# Shaping a minibinder against an antibiotic biosynthesis monooxygenase

The target was an antibiotic biosynthesis monooxygenase from a Dehalococcoidia bacterium, possibly a single domain of the protein.

Target sequence: MIVLIANLKVTEGKGNDVIEAFKEVVPKIRQDPGTVAYNILQAADDPDKITVYEKYENLEALQYHGQTEHFREFGRSTRDLFAGRAEITRYEEVV

Starting binder, 90 residues: QKSKKLTDEEMDKAWDEFNSATKEVIKILKKAGVKTSKVSAVRKFAQKNRKMLSKLHSKIEDGADLLLDDAKNGIGSIVITFFLDVLFPQ

In silico complex, binder last:
């Protein structure tokens, strides 16, 4: 399993707009072949602090996710909602 | 304050090139019997075979630089950064 946690660089004040955009795309992402989990977390005390938990069966599933039309459309439609690159950490699922 | 902004066509082209190159590396990994569910095995193969993969690495790096230079590439930067970390291990 490939496990990622990503902290997004959200434009100040745009956190709830990011969440609304995710609500539309996440159901589609979860149906991508080999996508095991795709969860969006918003910090309880900071609406602009958003974290993404992602889990894929293998590298092919991640590559497939990155080439879908809904992934590209999300990128195009949310360009003004992000202020920089996400910070990612890879994890080993130990239990 | 104004970041460099790709047109939709430029962005789609950059993704097509990035995805074509990463897909080809995955084909090489699978043909070599590398388990693509094991990031450590993929990283070891990429490090050991850096010379063989050099043209694909250049294509991946070029696409990544273009896409990441668009500072508003939110979830796209997750995918790009992950592939760079896995396919270009130190």
């Amino acid at each position: 399993m490939i496990v990622l946690i990503a902290n997004l660089k959200v434009t100040e004040g745009k956190g709830n707009d990011v969440i609304e955009a995710f609500k539309e795309v996440v159901p589609k992402i979860r149906q991508d072949p080999g996508t095991v989990a795709y969860n969006i977390l918003q910090a309880a005390d900071d609406p602009d602090k958003i974290t993404v938990y992602e889990k894929y069966e293998n590298l092919e599933a991640l590559q497939y996710h990155g080439q879908t039309e809904h992934f590209r459309e999300f990128g195009r439609s949310t360009r003004d909602l992000f202020a920089g690159r996400a910070e990612i950490t890879r994890y080993e699922e130990v239990v | 304050q104004k970041s460099k902004k790709l047109t939709d066509e430029e962005m789609d082209k950059a993704w097509d090139e990035f995805n074509s190159a990463t897909k080809e590396v995955i084909k090489i990994l699978k043909k070599a019997g590398v388990k693509t569910s094991k990031v450590s095995a993929v990283r070891k193969f990429a490090q050991k075979n850096r010379k063989m993969l050099s043209k694909l690495h250049s294509k991946i790096e070029d696409g990544a630089d273009l896409l990441l230079d668009d500072a508003k590439n939110g979830i796209g930067s997750i995918v790009i950064t992950f592939f760079l970390d896995v396919l270009f291990p130190q």

The site spanned helices, strands and loops. Its hydrophobic surface included target I2, L4, F22, L59, L62, F71, F74 and I88, with positive charge supplied by target R72, R76, R79, R85 and R90. The binder met it with three helices and several loops.

All structures and effects on binding described here were computed, not measured. Each variant added swaps to the current lead, initially the starting binder, and those swaps were carried forward only if predicted binding improved.

## 1. M11S + I75P

For the M11S + I75P variant, predicted binding was essentially unchanged. In binder helix 1, serine gave up most of methionine's contact with target R79. In helix 3, proline kept isoleucine's contacts with target F22, F71 and F74 and added target F82, suggesting that a compact nonpolar ring also suited this aromatic pocket.

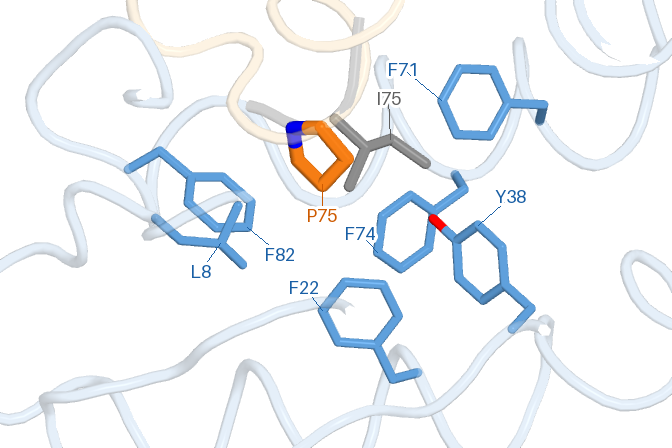
I75P among target F22, F71, F74 and F82, with the old side chain gray, the new one orange and target residues blue. In every panel, a dashed line is a polar contact in that particular model; the discussion ignores those that don't recur across predictions.

## 2. K23Y + G74M

Following K23Y + G74M, predicted binding was sharply reduced. Binder K23 in helix 1 had rested against target Q63, while loop residue G74 had grazed target F82 and A86. The variant could not be placed reliably, so its contacts were unknown. The loop may have needed glycine's small size or flexibility, although tyrosine could also have contributed.

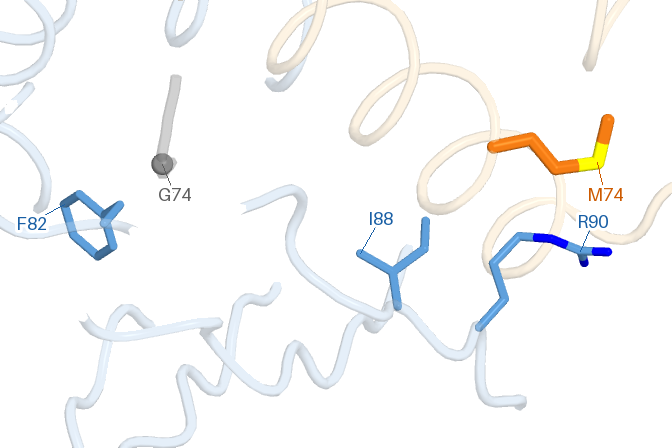
G74M near target F82, I88 and R90, with the variant laid onto the earlier design's pose.

## 3. K5R + K72G

With K5R + K72G in place, the target was predicted to be engaged better than by the current lead. Binder loop residue K5 had only brushed target R79 and D80, whereas arginine lay against the former and formed a salt bridge with the latter. Binder K72, in another loop, had made those same contacts, which glycine relinquished.

The job thus seemed to pass between loops, perhaps with less strain, though neither swap was tested alone. This variant became the current lead.

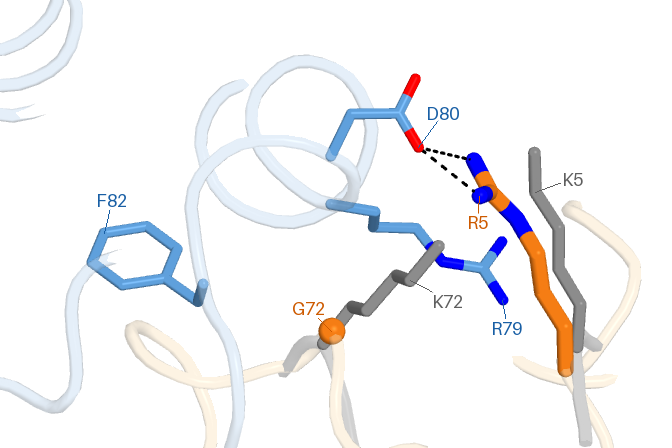
K72G and K5R beside target R79, D80 and F82.

## 4. D12N + K23R + I75Y + F83L

The D12N + K23R + I75Y + F83L variant came out about level in predicted binding. In binder helix 1, N12 replaced salt bridges to target R72 and R76 with a hydrogen bond to the latter, and R23 bonded to target Q67. Binder Y75 kept the aromatic contacts and added hydrogen bonds to target Y38 and H65, while L83 in helix 3 lost target Q63. Gains and losses may have cancelled.

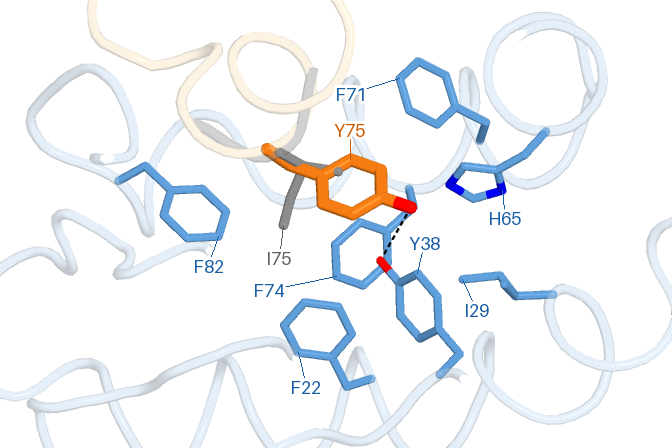
I75Y among target F22, Y38, H65, F71 and F74.

## 5. F82H + D85R

For the F82H + D85R variant, the predicted interface was weaker. In binder helix 3, histidine retained target L4, L62 and R90 but lost target I2. Arginine exchanged aspartate's salt bridge to target R90 for a hydrogen bond to the backbone of target I88. A more polar ring on a hydrophobic patch and a reversed charge were both plausible costs.

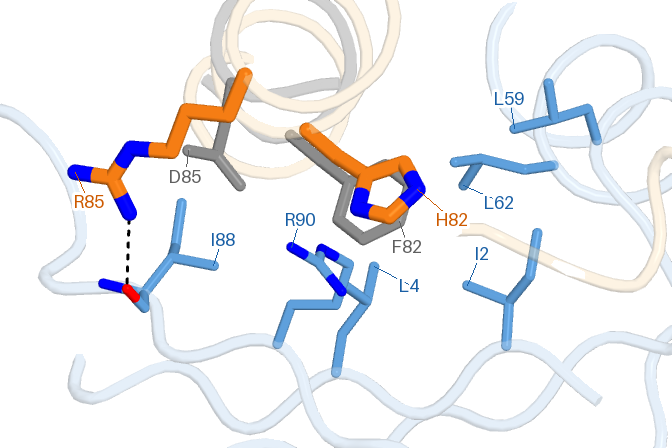
F82H and D85R near target I2, L4, L62, I88 and R90.

## 6. R5A + R43K + I78M + V79Y

Following R5A + R43K + I78M + V79Y, computed binding was reduced. Binder A5 let go of target R79 and D80, and K43 in helix 2 lost target R90. In helix 3, M78 traded target L8 for E54, while Y79 reached additionally to target L62 and Q63. Backbone hydrogen bonds to target M1 and R79 also disappeared, so the added bulk may have shifted the binder.

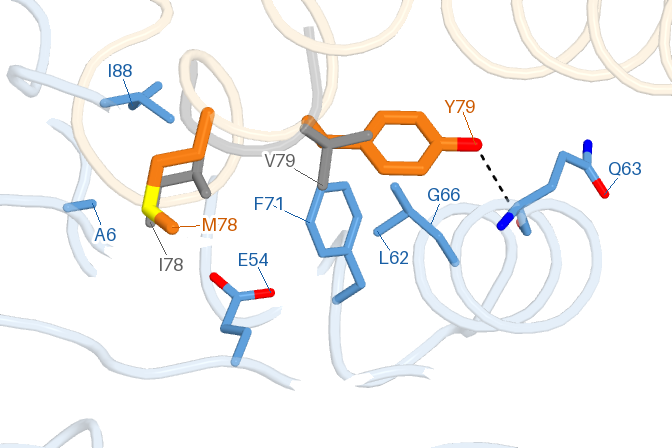
I78M and V79Y near target A6, E54, L62, Q63 and F71.

## 7. T7S + R43M + I75P + D85R

With T7S + R43M + I75P + D85R in place, modelled engagement was poorer than for the current lead. Binder loop position 7 made no lasting contact either way, M43 lost target R90, and P75 lost target F22. Binder R85 put a positive charge beside target R90 where a salt bridge had been, making repulsion a likely contributor.

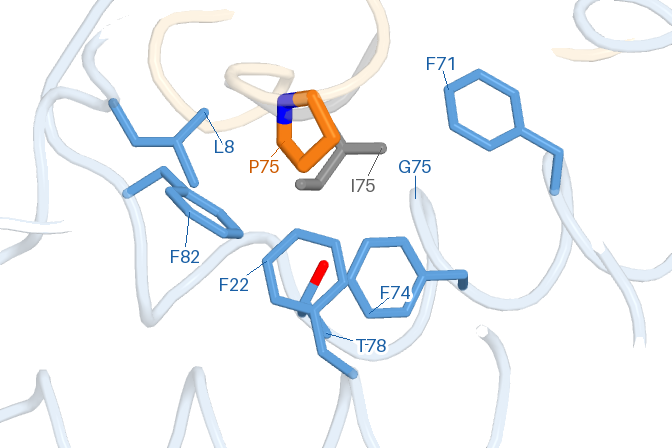
I75P near target F22, F71, F74 and F82.

## 8. R5K + K23I + D70A + A71M

The prediction for R5K + K23I + D70A + A71M was much weaker binding. Binder K5 kept the salt bridge to target D80, and I23 settled against target Q63. In the loop before helix 3, however, A70 lost the salt bridge to target R79 and M71 lost the backbone hydrogen bond to target G84. Releasing these neighbouring anchors seemed the likeliest cause.

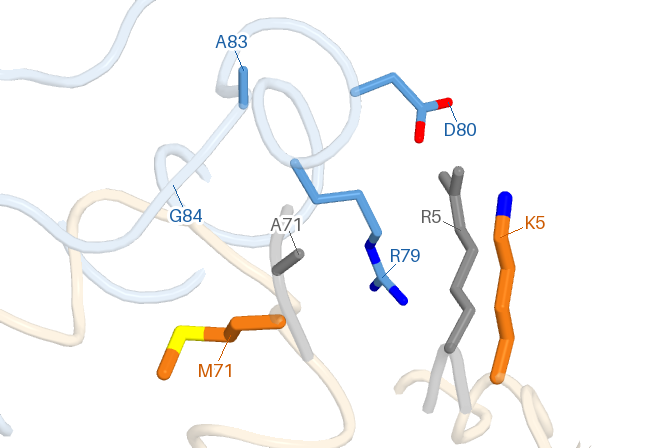
R5K and A71M near target R79, D80, A83 and G84.

## 9. R5Y + V86A

For the R5Y + V86A variant, the interface was predicted to bind worse. Tyrosine still lay against target R79 but offered target D80 a hydrogen bond in place of a salt bridge. Alanine in binder helix 3 lost valine's faint contact with target R90. These modest changes did not clearly explain the decline.

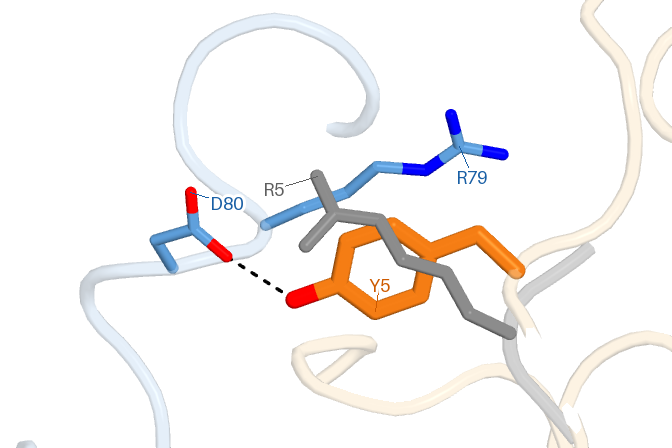
R5Y beside target R79 and D80.

## 10. D8P + K23T

Following D8P + K23T, predicted binding was practically unaltered. In binder helix 1, proline lost aspartate's salt bridge to target R79 and most of its contact with target R76. Threonine formed a hydrogen bond to target Q63, which lysine had only skimmed. Binder T22 gained one too, possibly helping to offset the loss.

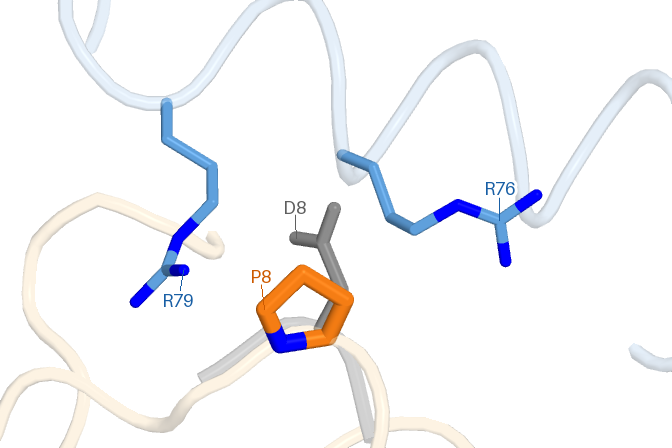
D8P beside target R76 and R79.

## 11. R43K + V79F

With R43K + V79F in place, predicted engagement fell below that of the current lead. Binder K43 stopped packing against target R90 but stayed near its like charge. Binder F79 kept target G66, gained target L62 and Q63, and lost target F71. Both aromatic replacements at binder position 79 thus accompanied declines, hinting at limited room, but both came with R43K.

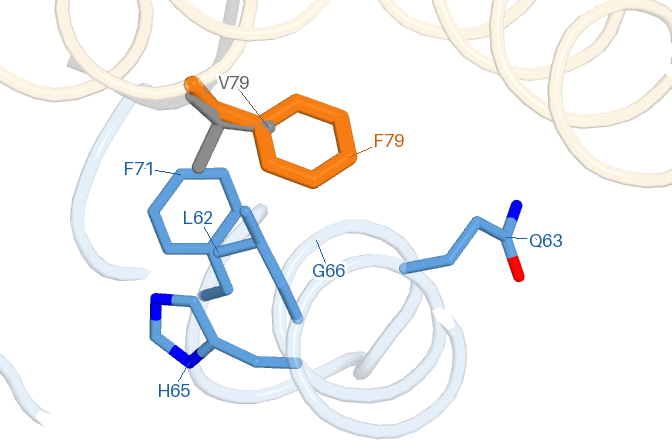
V79F near target L62, Q63, G66 and F71.

## 12. D8E + S40E + A71P + N73I

The D8E + S40E + A71P + N73I variant came out ahead in predicted binding. Two previously unengaged binder positions found partners: E40 in helix 2 formed a salt bridge with target R90, and loop residue I73 lay against target R85. Binder P71 preserved the backbone hydrogen bond to target G84, perhaps while stiffening the loop. Binder E8 kept target R76 but lost the salt bridge to target R79.

No swap could be credited alone, and all four joined K5R + K72G in the current lead.

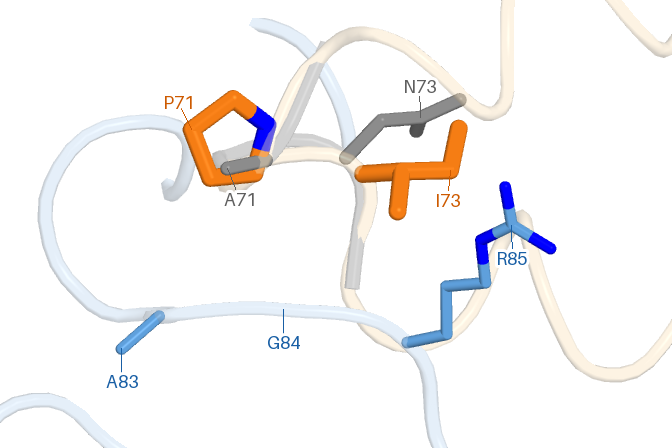
A71P and N73I beside target A83, G84 and R85.

## 13. F82H + D85R

For F82H + D85R on the new lead, predicted binding was far worse. Binder F82 had contacted target I2, L4, L59, L62 and R90, and binder D85 had paired with that arginine. No reliable arrangement emerged for the variant, suggesting that the lead's added contacts could not compensate for disturbing this part of helix 3.

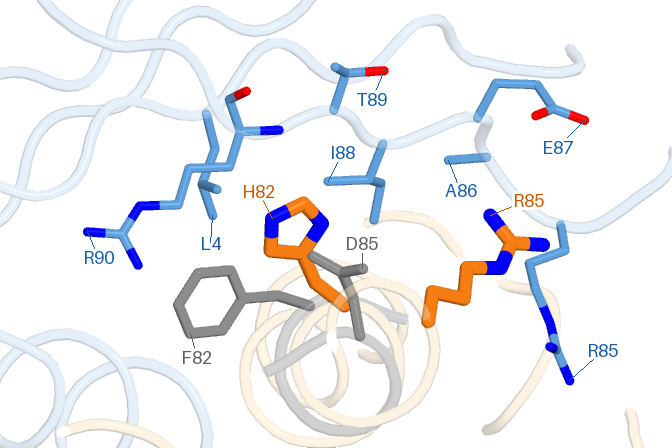
F82H and D85R with target L4, R85, I88 and R90.

## 14. D69N + I75P

Following D69N + I75P, modelled binding stayed about the same. Binder position 69 in helix 2, previously unengaged, formed a hydrogen bond to target R85. Proline retained isoleucine's pocket contacts and added target F82. The intervening loop gained a backbone hydrogen bond to target G84, but binder W15 lost target F71. Extra contacts alone did not guarantee a predicted gain.

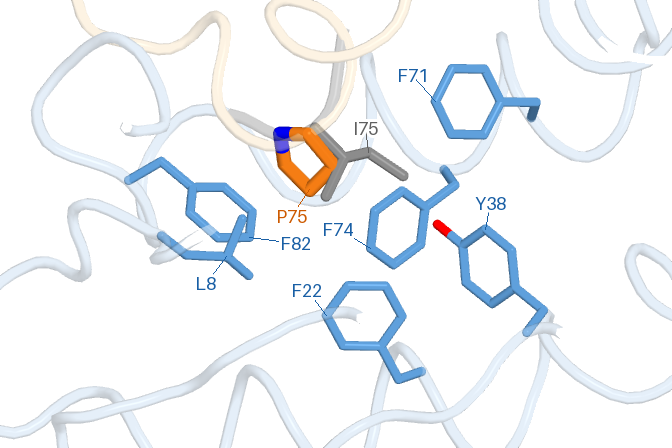
I75P among target L8, F22, F71, F74 and F82.

## 15. R5Q + D12W + L29W + S37Y

With R5Q + D12W + L29W + S37Y in place, predicted engagement was far poorer than for the current lead. Binder Q5 lost the salt bridge to target D80, and W12 replaced salt bridges to target R72 and R76 with packing. Binder W29 in helix 1 pressed closer to target L59, while loop residue Y37 stayed against target N58. Three bulky additions may have displaced helix 1, whose W15 and I26 also changed contacts.

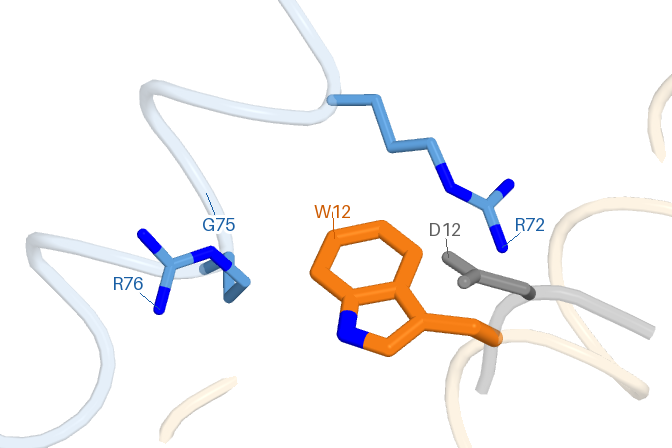
D12W beside target R72, G75 and R76.

## 16. R5N + M11L + D12N + F83L

The prediction for R5N + M11L + D12N + F83L was roughly unchanged binding. Binder N5 lost target R79 and D80, L11 drew back from target R79, and N12 held target R72 and R76 through hydrogen bonds alone. Binder L83 kept target L59 and L62. The lost salt bridges appeared dispensable here, perhaps because binder E8 gained one with target R76.

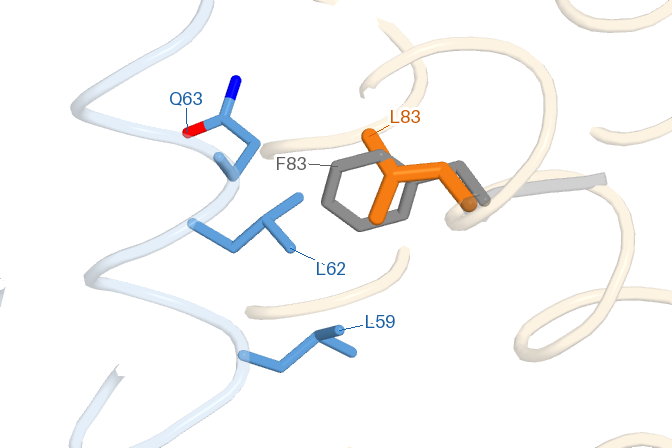
F83L beside target L59, L62 and Q63.

## 17. L6G + D12Q + F82Y + F83I

For the L6G + D12Q + F82Y + F83I variant, the predicted interface was about as strong as before. Binder loop residue G6 kept the hydrogen bond to target R79, which required only backbone, and Q12 replaced salt bridges with hydrogen bonds to target R72 and R76. Binder Y82 preserved phenylalanine's contacts and added target I88, possibly balancing I83's loss of target L62 and Q63.

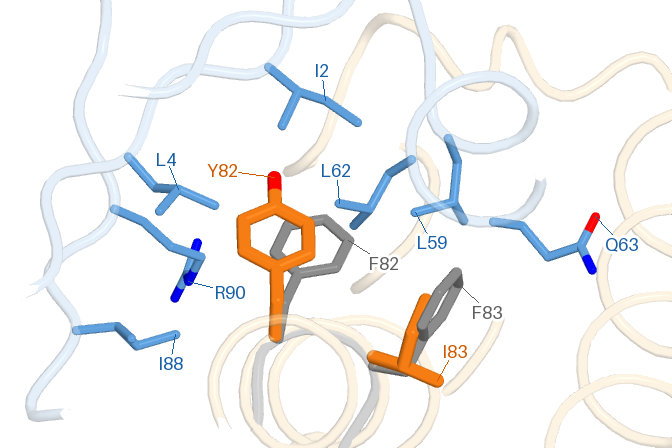
F82Y and F83I near target I2, L4, L59, L62 and I88.

## 18. D12N + K23S + E40P + F83W

Following D12N + K23S + E40P + F83W, computed binding was little changed. Binder N12 again relied on hydrogen bonds, S23 largely withdrew from target Q63, and W83 matched phenylalanine's contacts. Binder P40 lost the salt bridge to target R90, suggesting that this pairing was not essential.

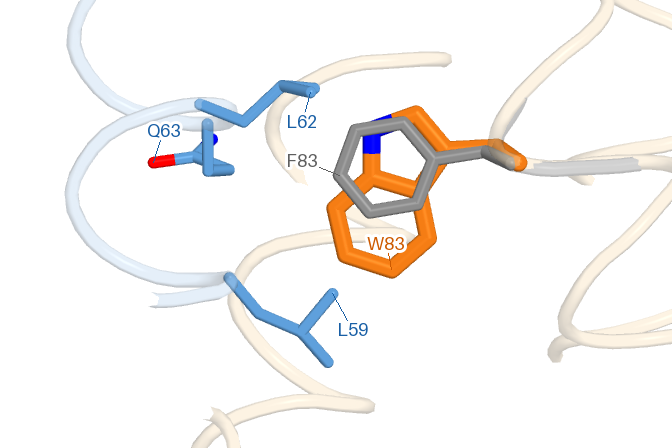
F83W beside target L59, L62 and Q63.

## 19. V39I + D85R

With V39I + D85R in place, the target was predicted to be engaged far worse than by the current lead. Binder V39 in helix 2 had touched target I2 and R90, and binder D85 had paired with the latter. The variant had no dependable placement. Charge reversal was again the main suspect, although crowding by isoleucine could not be excluded.

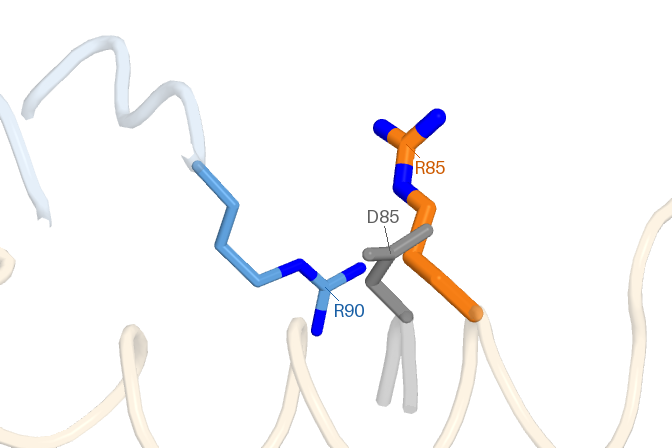
D85R with target R90.

## The final design and what the target wants

The best design was variant 12, carrying K5R + D8E + S40E + A71P + K72G + N73I relative to the start.

Final sequence: QKSKRLTEEEMDKAWDEFNSATKEVIKILKKAGVKTSKVEAVRKFAQKNRKMLSKLHSKIEDGADLLLDDPGIGIGSIVITFFLDVLFPQ

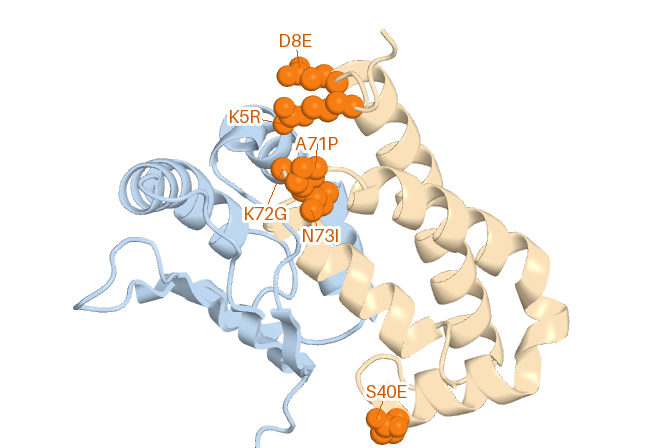
The final complex, with the target pale blue, the binder pale orange and side chains that differ from the start as orange spheres.

The predictions favored a hydrophobic face on binder helix 3, built from I75, I78, V79, F82 and F83. Within combined swaps, position 75 tolerated proline or tyrosine, 82 tolerated tyrosine, and 83 tolerated leucine, isoleucine or tryptophan.

Around that core, they favored acidic binder residues at 70 and 85, facing target R79 and R90, and an acidic or amide side chain at binder position 12. The preferred binder loop combined P71, G72, I73 and G74 and held target G84 through its backbone. Binder R5 and E40 added salt bridges but were replaceable in some combinations.

The clearest thing to avoid was arginine at binder position 85, since every variant carrying it was predicted to bind worse. The predictions also disfavored binders with histidine at 82, aromatics at 79, tryptophan at 12, methionine at 74, or lost anchors at 70 and 71. Each of these cautions remained an inference, because no swap was tested alone.